Mutations in a minibinder against a deazaflavin-dependent oxidoreductase

The target was a nitroreductase family deazaflavin-dependent oxidoreductase from Actinomycetota.

Target sequence: MSMPDGMLRTMGKLNVPVYRLTRGRVMGKVGHAPVLLLTSIGRRSGQPRTAPVVFLADGANVIVIGSNAGNVREPAWSHNLKANVDAEVEIGSDRRLVSARVADGEERAELWRKMNAQYAGFDDYDERTSRDIAVFVLEPR

Starting binder sequence: ESKEAKKLNKYFAKDGKKLIKEIEKEKGKEGSSEKKEAKVDKKIDKLDKLFEKVAKKLAKIVAKESKNKRQKKDYYLFLILMFINADDIAAFQ

The predicted pose of the binder on its target:
Amino acid sequence: MSMPDGMLRTMGKLNVPVYRLTRGRVMGKVGHAPVLLLTSIGRRSGQPRTAPVVFLADGANVIVIGSNAGNVREPAWSHNLKANVDAEVEIGSDRRLVSARVADGEERAELWRKMNAQYAGFDDYDERTSRDIAVFVLEPR
Amino acid sequence: ESKEAKKLNKYFAKDGKKLIKEIEKEKGKEGSSEKKEAKVDKKIDKLDKLFEKVAKKLAKIVAKESKNKRQKKDYYLFLILMFINADDIAAFQ
């Protein structure tokens, strides 16, 4: 059963303006998980692309997971970050320039557990899909 | 895509755009006052409630059609899909 295409298009037009207009008071969380706006450089276009993303704060770093909430497809911003590590995050009204790196090994495992403690939906992926999902550490630059 | 989902989208788009314009207009008024800020806050609360209402109704529609009764987290998965994947879905159409 596919998601309603009309609703997704409507949300795609409204999500960033609503977040910015309300300084994250609307769309600033999903359940208990906080949401930021991630601006990455489009892999094909070279133009900035902004999308709302659930995140984990980890000291000075911001952690995001390249998952579409149970969709096996990697999100466009995940592809973009792999191609160009320069990005910007907006948390509420706070804008930060960041550089992305992909966590691996023990670091990835620990960050996955921390993100999952915040929102357990990530545990519902099958093991093969979960292994292939990128965990990005967005470091201040 | 069901007729119920199409009706929900029409409602969301209409009322969402209306509330956004009202907030923009109120924020754009000259001066800063406690009364102005209270009006903006009230409209933001309405917009927040609209998003929550739409998300809950959409989750029920999808759950009914999927024959998949899941815990509360399925509702949050649908919210995440709606917000995080919007640009991706447009790119694949």

All structures and binding outcomes described here were predicted, not measured.

1. The first design introduced I44T and F51E in the binder's second helix. Ile44 had rested against the target's Thr22 and Arg25, and Phe51 against its Met11, Val18, Val26 and Met27. The pair scored far below the starting binder, which remained the current lead. No reliable binding arrangement emerged. A carboxylate among four nonpolar side chains was probably costly, though the smaller threonine may have contributed.

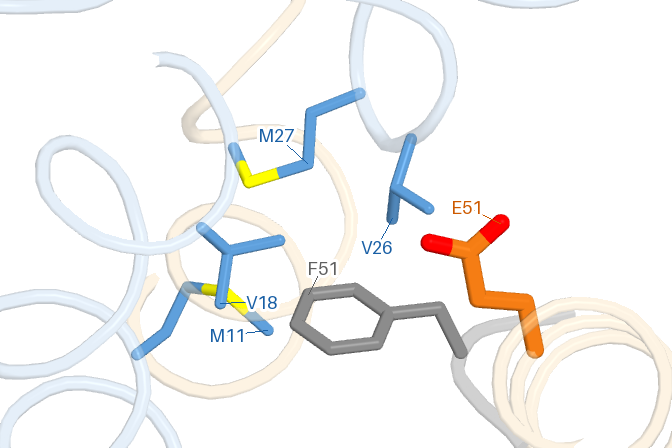
F51E laid onto the starting pose, with the old side chain gray, the new one orange, and target Met11, Val18, Val26 and Met27 blue. Throughout, dashed lines are the polar contacts of just the one model drawn; only those that persist from model to model count as bonds in the text.

2. I84L and F92Q altered the third helix, where Ile84 had touched target Pro52 and Val53, and Phe92 target Arg73. This design ranked higher and became the current lead. The binder shifted, bringing Leu84 against target Val30, Val35 and Pro52, while Gln92 stayed beside Arg73. Binder Ile20 also reached target Leu21, and binder Leu81 target Tyr119. Glutamine may have suited the polar arginine better than phenylalanine had.

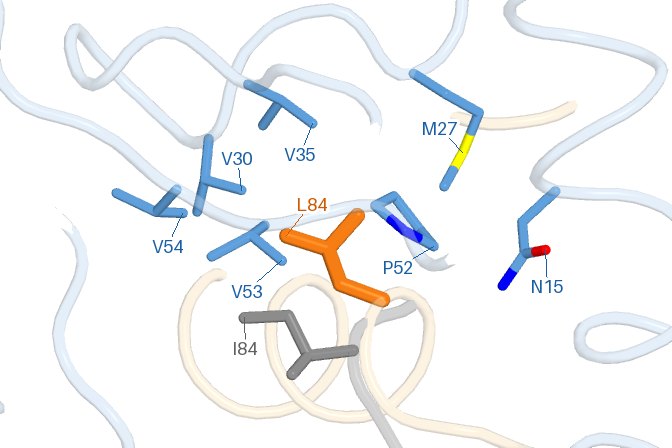
I84L among target residues including Val30, Val35, Pro52 and Val53.

3. Next came E1P, F51L and F83L. Glu1 had contacted target Pro4 and Gly6, Phe51 its nonpolar cluster, and Phe83 target Met7 and Met11, with a backbone hydrogen bond to Asn15. The calculation strongly disfavored the combination and could not place the binder with confidence. Two leucines probably filled less space than the rings they replaced, although the proline's effect could not be separated.

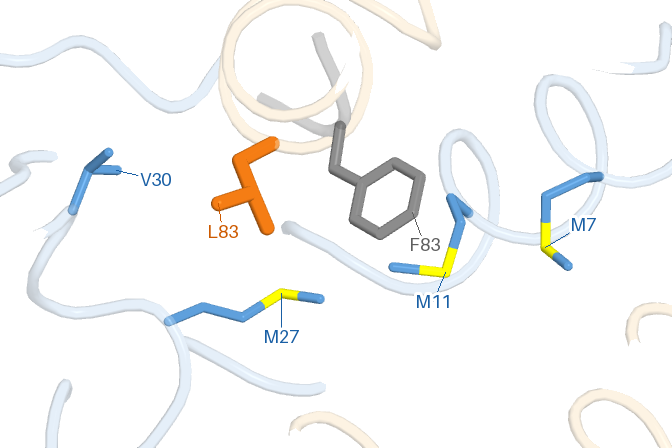
F83L beside target Met7, Met11, Met27 and Val30.

4. I44W, V62I and I89N changed residues that had met, respectively, the target's Thr22 and Arg25, its Met1, and its Leu8. By the model, this design was much less likely to bind, and its position on the target was uncertain. Tryptophan may have been too bulky, or asparagine too polar a partner for Leu8.

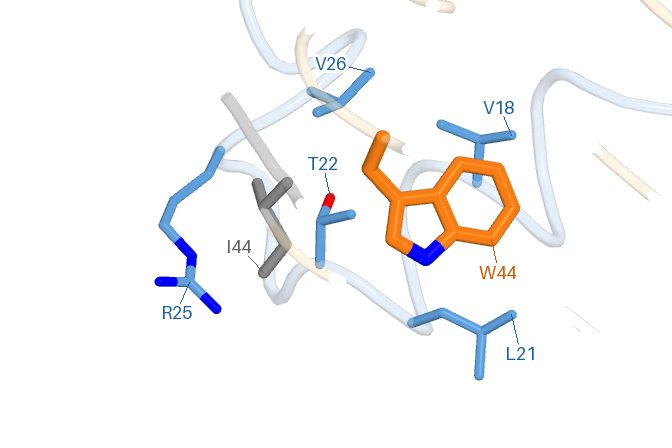
I44W near target Val18, Leu21, Thr22, Arg25 and Val26.

5. I20V, E24M, F51I and I80W spanned all three helices. Ile20 had touched target Val18 and Leu21, Glu24 the same leucine, Phe51 its cluster, and Ile80 target Val30. The design ranked far lower than the current lead. Met24 kept Leu21 and Trp80 added target Val54, but Val20 only grazed its partners and Ile51 retained just target Met27. The smaller side chains at 20 and 51 probably left the interface underfilled.

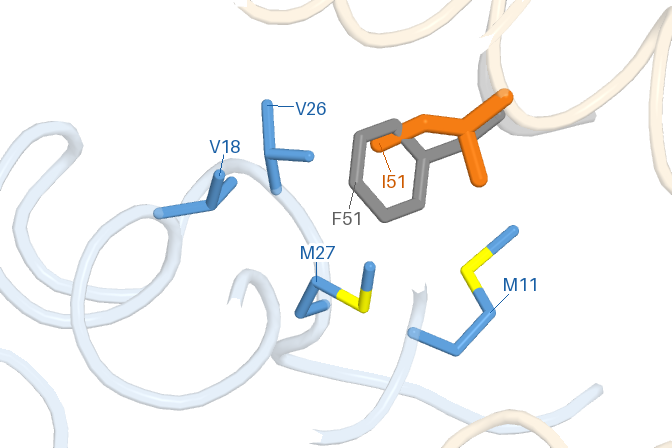
F51I with target Met11, Val18, Val26 and Met27.

6. K43L changed a residue with no lasting target contact, and was accompanied by F78E, L81M and D88E in the third helix. Phe78 had touched target Tyr125, Leu81 target Ala69 and Tyr119, and Asp88 target Pro75 and Ala76. Together the mutations were expected to enhance affinity, and all were carried forward. Glu78 met target Met1 and formed a salt bridge with Arg128, while Met81 lay against target Val54, Tyr119 and Phe122. Contacts at 43 and 88 were unchanged. The flexible methionine or the new charge pair may have helped.

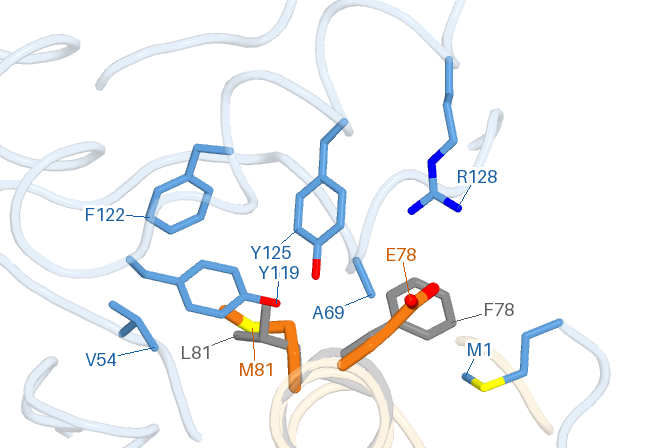
L81M and F78E amid target residues including Met1, Val54, Tyr119, Phe122 and Arg128.

7. L58Q, I80Q and A90L followed. Leu58 had covered target Met3, Pro4 and Met7, Ile80 had touched target Val30, and Ala90 had scarcely reached target Leu8. The design scored above the current lead and replaced it. Leu90 settled against target Leu8 and Arg9, binder Met82 and Phe83 also gained Leu8, and binder Glu65 hydrogen-bonded to target Ser2. Gln58 kept only Pro4, and Gln80 kept Val30. Fuller burial of Leu8 plausibly outweighed the losses, which included Glu78's salt bridge.

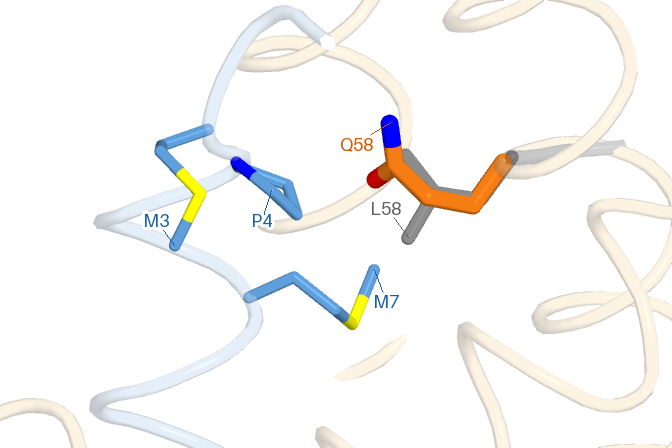
L58Q beside target Met3, Pro4 and Met7.

8. This design combined F12H, Q58T and Q93R. In the first helix, Phe12 had lain across target Met7, Thr10, Met11 and Leu14. Gln58 had touched target Pro4, and Gln93 had hydrogen-bonded to target Asp5. The mutations were expected to reduce affinity and were dropped. Arg93 formed a salt bridge with Asp5, but His12 held only Met11 and Thr58 made little contact. A smaller, more polar ring probably covered this largely nonpolar surface less well.

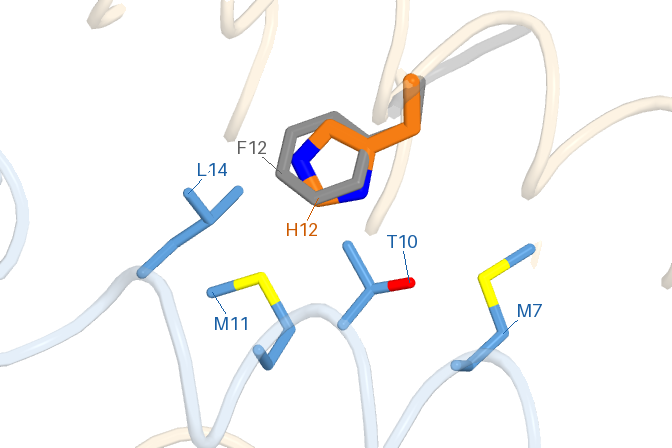
F12H facing target Met7, Thr10, Met11 and Leu14.

9. E24G and D45E replaced a glutamate that had leaned on target Leu21 and an aspartate without a consistent target partner. The design ranked about level with the current lead, which was retained. Gly24 all but lost Leu21, and Glu45 found no steady partner, suggesting that neither original side chain contributed much.

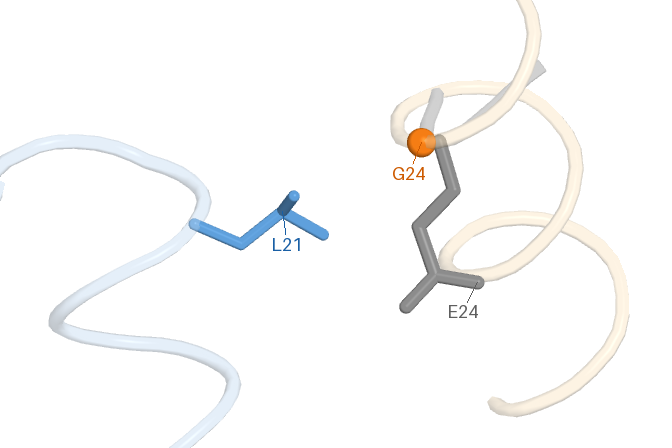
E24G next to target Leu21.

10. L77F, F83R and L84F all fell in the third helix. Leu77 had touched target Val30, Phe83 target Met7, Leu8 and Met11, and Leu84 target Val30, Val35 and Pro52. The result scored far below the current lead. Both new phenylalanines gained neighbors, whereas Arg83 lost Met7 and Leu8, although it reached target Met3 and kept the backbone hydrogen bond to Asn15. Placing a charge among methionines was a likely penalty, though crowding by the rings remained possible.

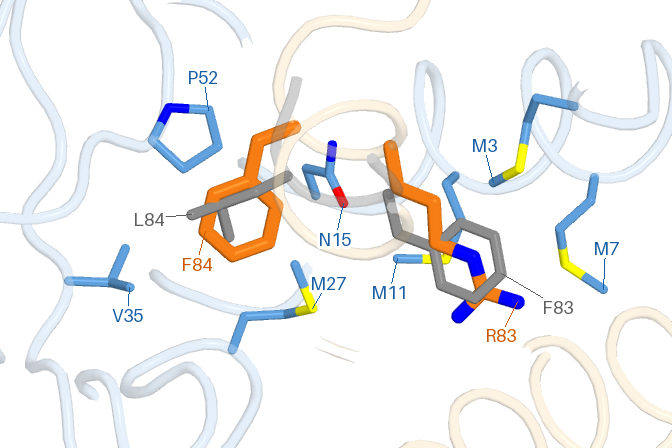
L84F and F83R with target residues including Met3, Met11, Asn15, Met27, Val35 and Pro52.

11. E1F, A13T, E24A and V62K were made together. Glu1 had hydrogen-bonded to the backbone of target Gly6, Ala13 had brushed target Thr10, and Glu24 and Val62 had touched target Leu21 and Met1, respectively. This set was heavily disfavored by the calculation. Phe1 lay on target Pro4, the other new residues made only glancing contact, and binder Asn9 traded its hydrogen bonds with target Gly6 and Thr10 for one to the Met7 backbone. A disturbed fit along the target's N-terminal segment may have been responsible.

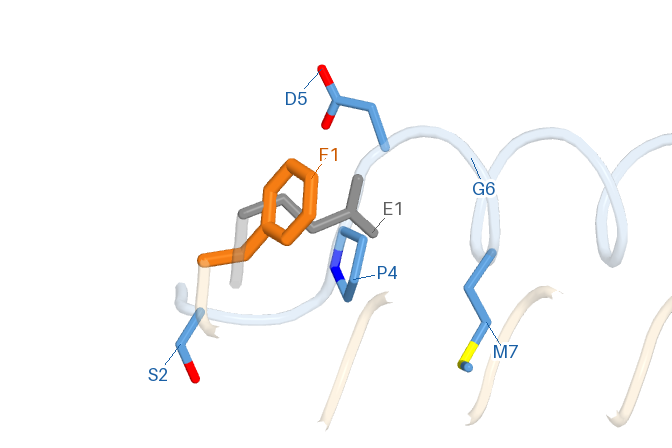
E1F near target Ser2, Pro4, Asp5, Gly6 and Met7.

12. D48M replaced an aspartate lying on target Val26, and L84I restored the original residue where leucine had met target Val30, Val35 and Pro52. Predicted affinity was essentially unchanged, and the current lead stood. Met48 kept Val26, while Ile84 touched target Met27, Val35 and Pro52 and made a backbone hydrogen bond to Asn15. Either isomer seemed acceptable at 84, hinting that F92Q had mattered in design 2.

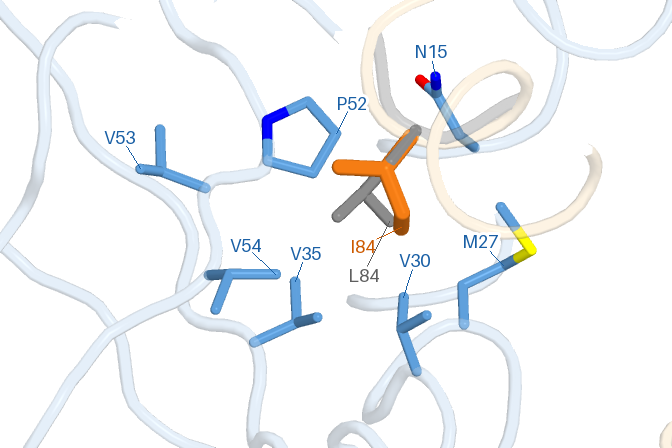
L84I among target residues including Asn15, Met27, Val30, Val35 and Pro52.

13. The next mutations were I20S, L47K and Q92E. Ile20 had contacted target Val18 and Leu21, Leu47 target Val26, and Gln92 target Arg73, including a hydrogen bond to its backbone. Binding became far less likely, by the model, and no dependable complex was predicted. Losing two hydrophobic side chains probably outweighed any attraction between Glu92 and Arg73.

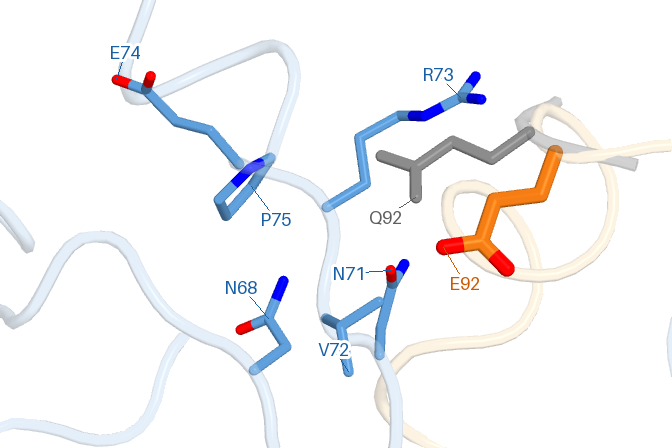
Q92E beside target Asn68, Asn71, Arg73 and Glu74.

14. L8W, L47W and L90E replaced one leucine in each helix. These had touched, in order, the target's Met7, its Val26, and its Leu8 and Arg9. The design ranked much lower, and the binder shifted. Trp8 moved to target Pro4, Trp47 added target Leu14 and Val18, and Glu90 formed a salt bridge with Arg9 but left target Leu8. Binder Asn9 lost its hydrogen bond to target Thr10. The large rings may have pushed the helices out of register.

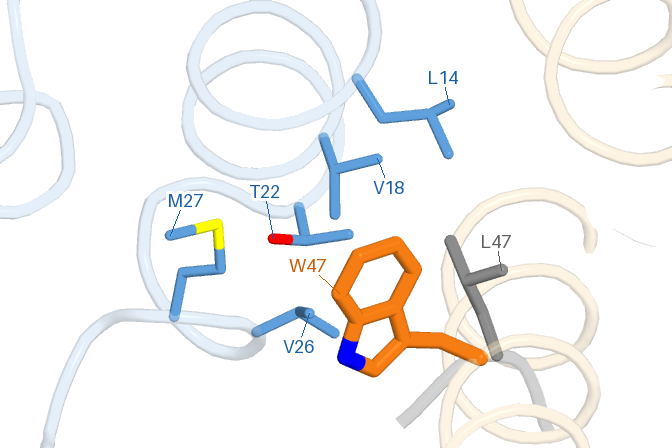
L47W with target Leu14, Val18, Thr22, Val26 and Met27.

15. E1D and L47I were conservative changes to residues that had engaged the target's Gly6 backbone and Val26, respectively. The pair scored below the current lead. Both kept their partners, with Asp1 adding target Pro4 and Asp5, and Ile47 target Val18, so local contacts did not explain the decline. Elsewhere, binder Met82 and Phe83 lost target Leu8, which may have mattered more.

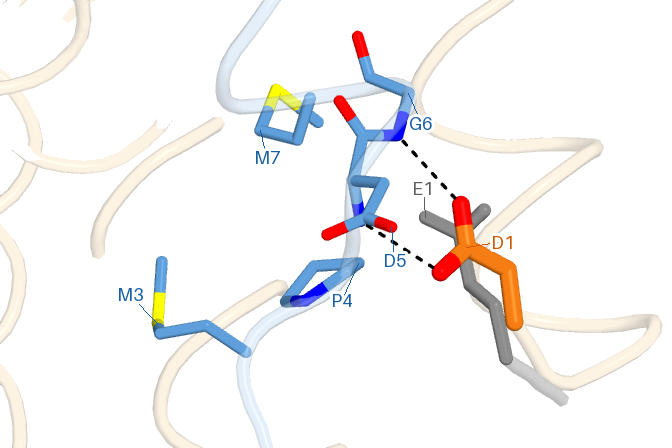
E1D alongside target Met3, Pro4, Asp5, Gly6 and Met7.

16. This design carried A13T, Y75V, E78F and E88W. Ala13 had grazed target Thr10, Tyr75 and Glu78 had touched target Met1, and Glu88 had met target Pro75 and Ala76, hydrogen-bonding to the latter's backbone. The calculation disfavored it. Thr13 still only grazed Thr10, Val75 lost contact, and Phe78 added target Ala69. Trp88 spread across target Asn68, Asn71 and Arg73 through Ala76, but without the hydrogen bond. Broader coverage of this polar loop apparently did not repay the losses.

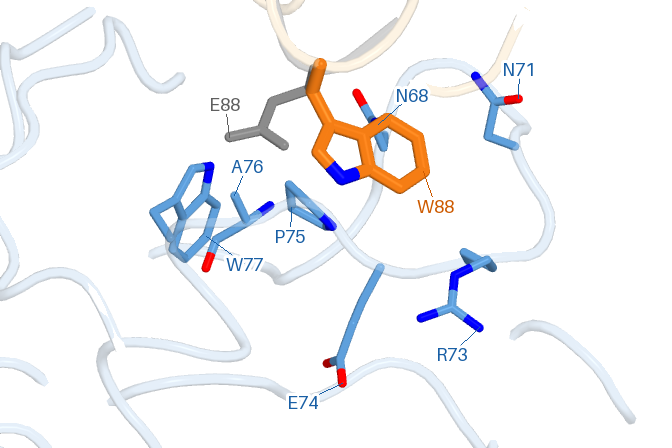
E88W against target residues including Asn68, Asn71, Arg73, Pro75 and Ala76.

The best overall was design 7, which ranked far higher than the starting binder and had a confidently predicted interface. It carried K43L, L58Q, F78E, I80Q, L81M, I84L, D88E, A90L and F92Q.

Final binder sequence: ESKEAKKLNKYFAKDGKKLIKEIEKEKGKEGSSEKKEAKVDKLIDKLDKLFEKVAKKQAKIVAKESKNKRQKKDYYLELQMMFLNADEILAQQ

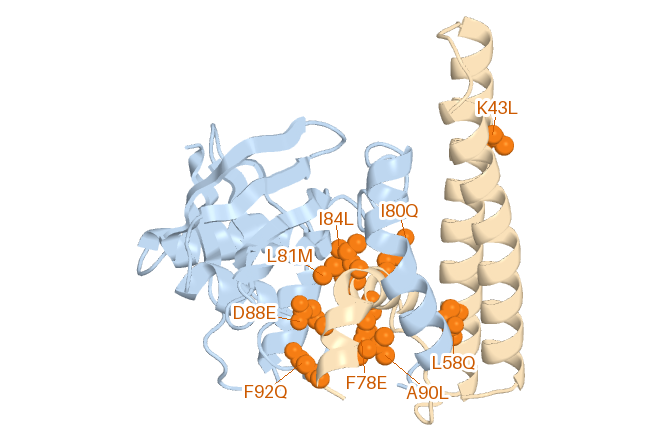
The final complex, with the target pale blue, the binder pale orange, and side chains that differ from the start as orange spheres.

The predictions favored a binder that covered the target's nonpolar stretch from Met7 to Met27 with closely fitted hydrophobic side chains: phenylalanine at binder positions 12, 51 and 83, isoleucine at 20 and 44, and leucine at 47 and 90. Nearby, they favored methionine at 81, facing target Val54 and Tyr119, and accepted leucine or isoleucine at 84. Around this core, the preferred residues were hydrogen-bond partners for the target's backbone, with binder Glu1 and Asn9 meeting Gly6, Glu88 meeting Ala76, and Gln92 meeting Arg73. Binder positions 24, 45 and 48 appeared tolerant.

Because every design combined mutations, these assignments remained inferences. The calculation disfavored designs with charges at binder positions 47, 51, 83 or 90, smaller side chains at 12, 20, 44, 51 or 83, a replacement for Glu1, or tryptophan at 8, 44, 47, 80 or 88. Extra contacts and new salt bridges did not reliably raise predicted affinity, and keeping the nonpolar surface snugly covered seemed to matter more.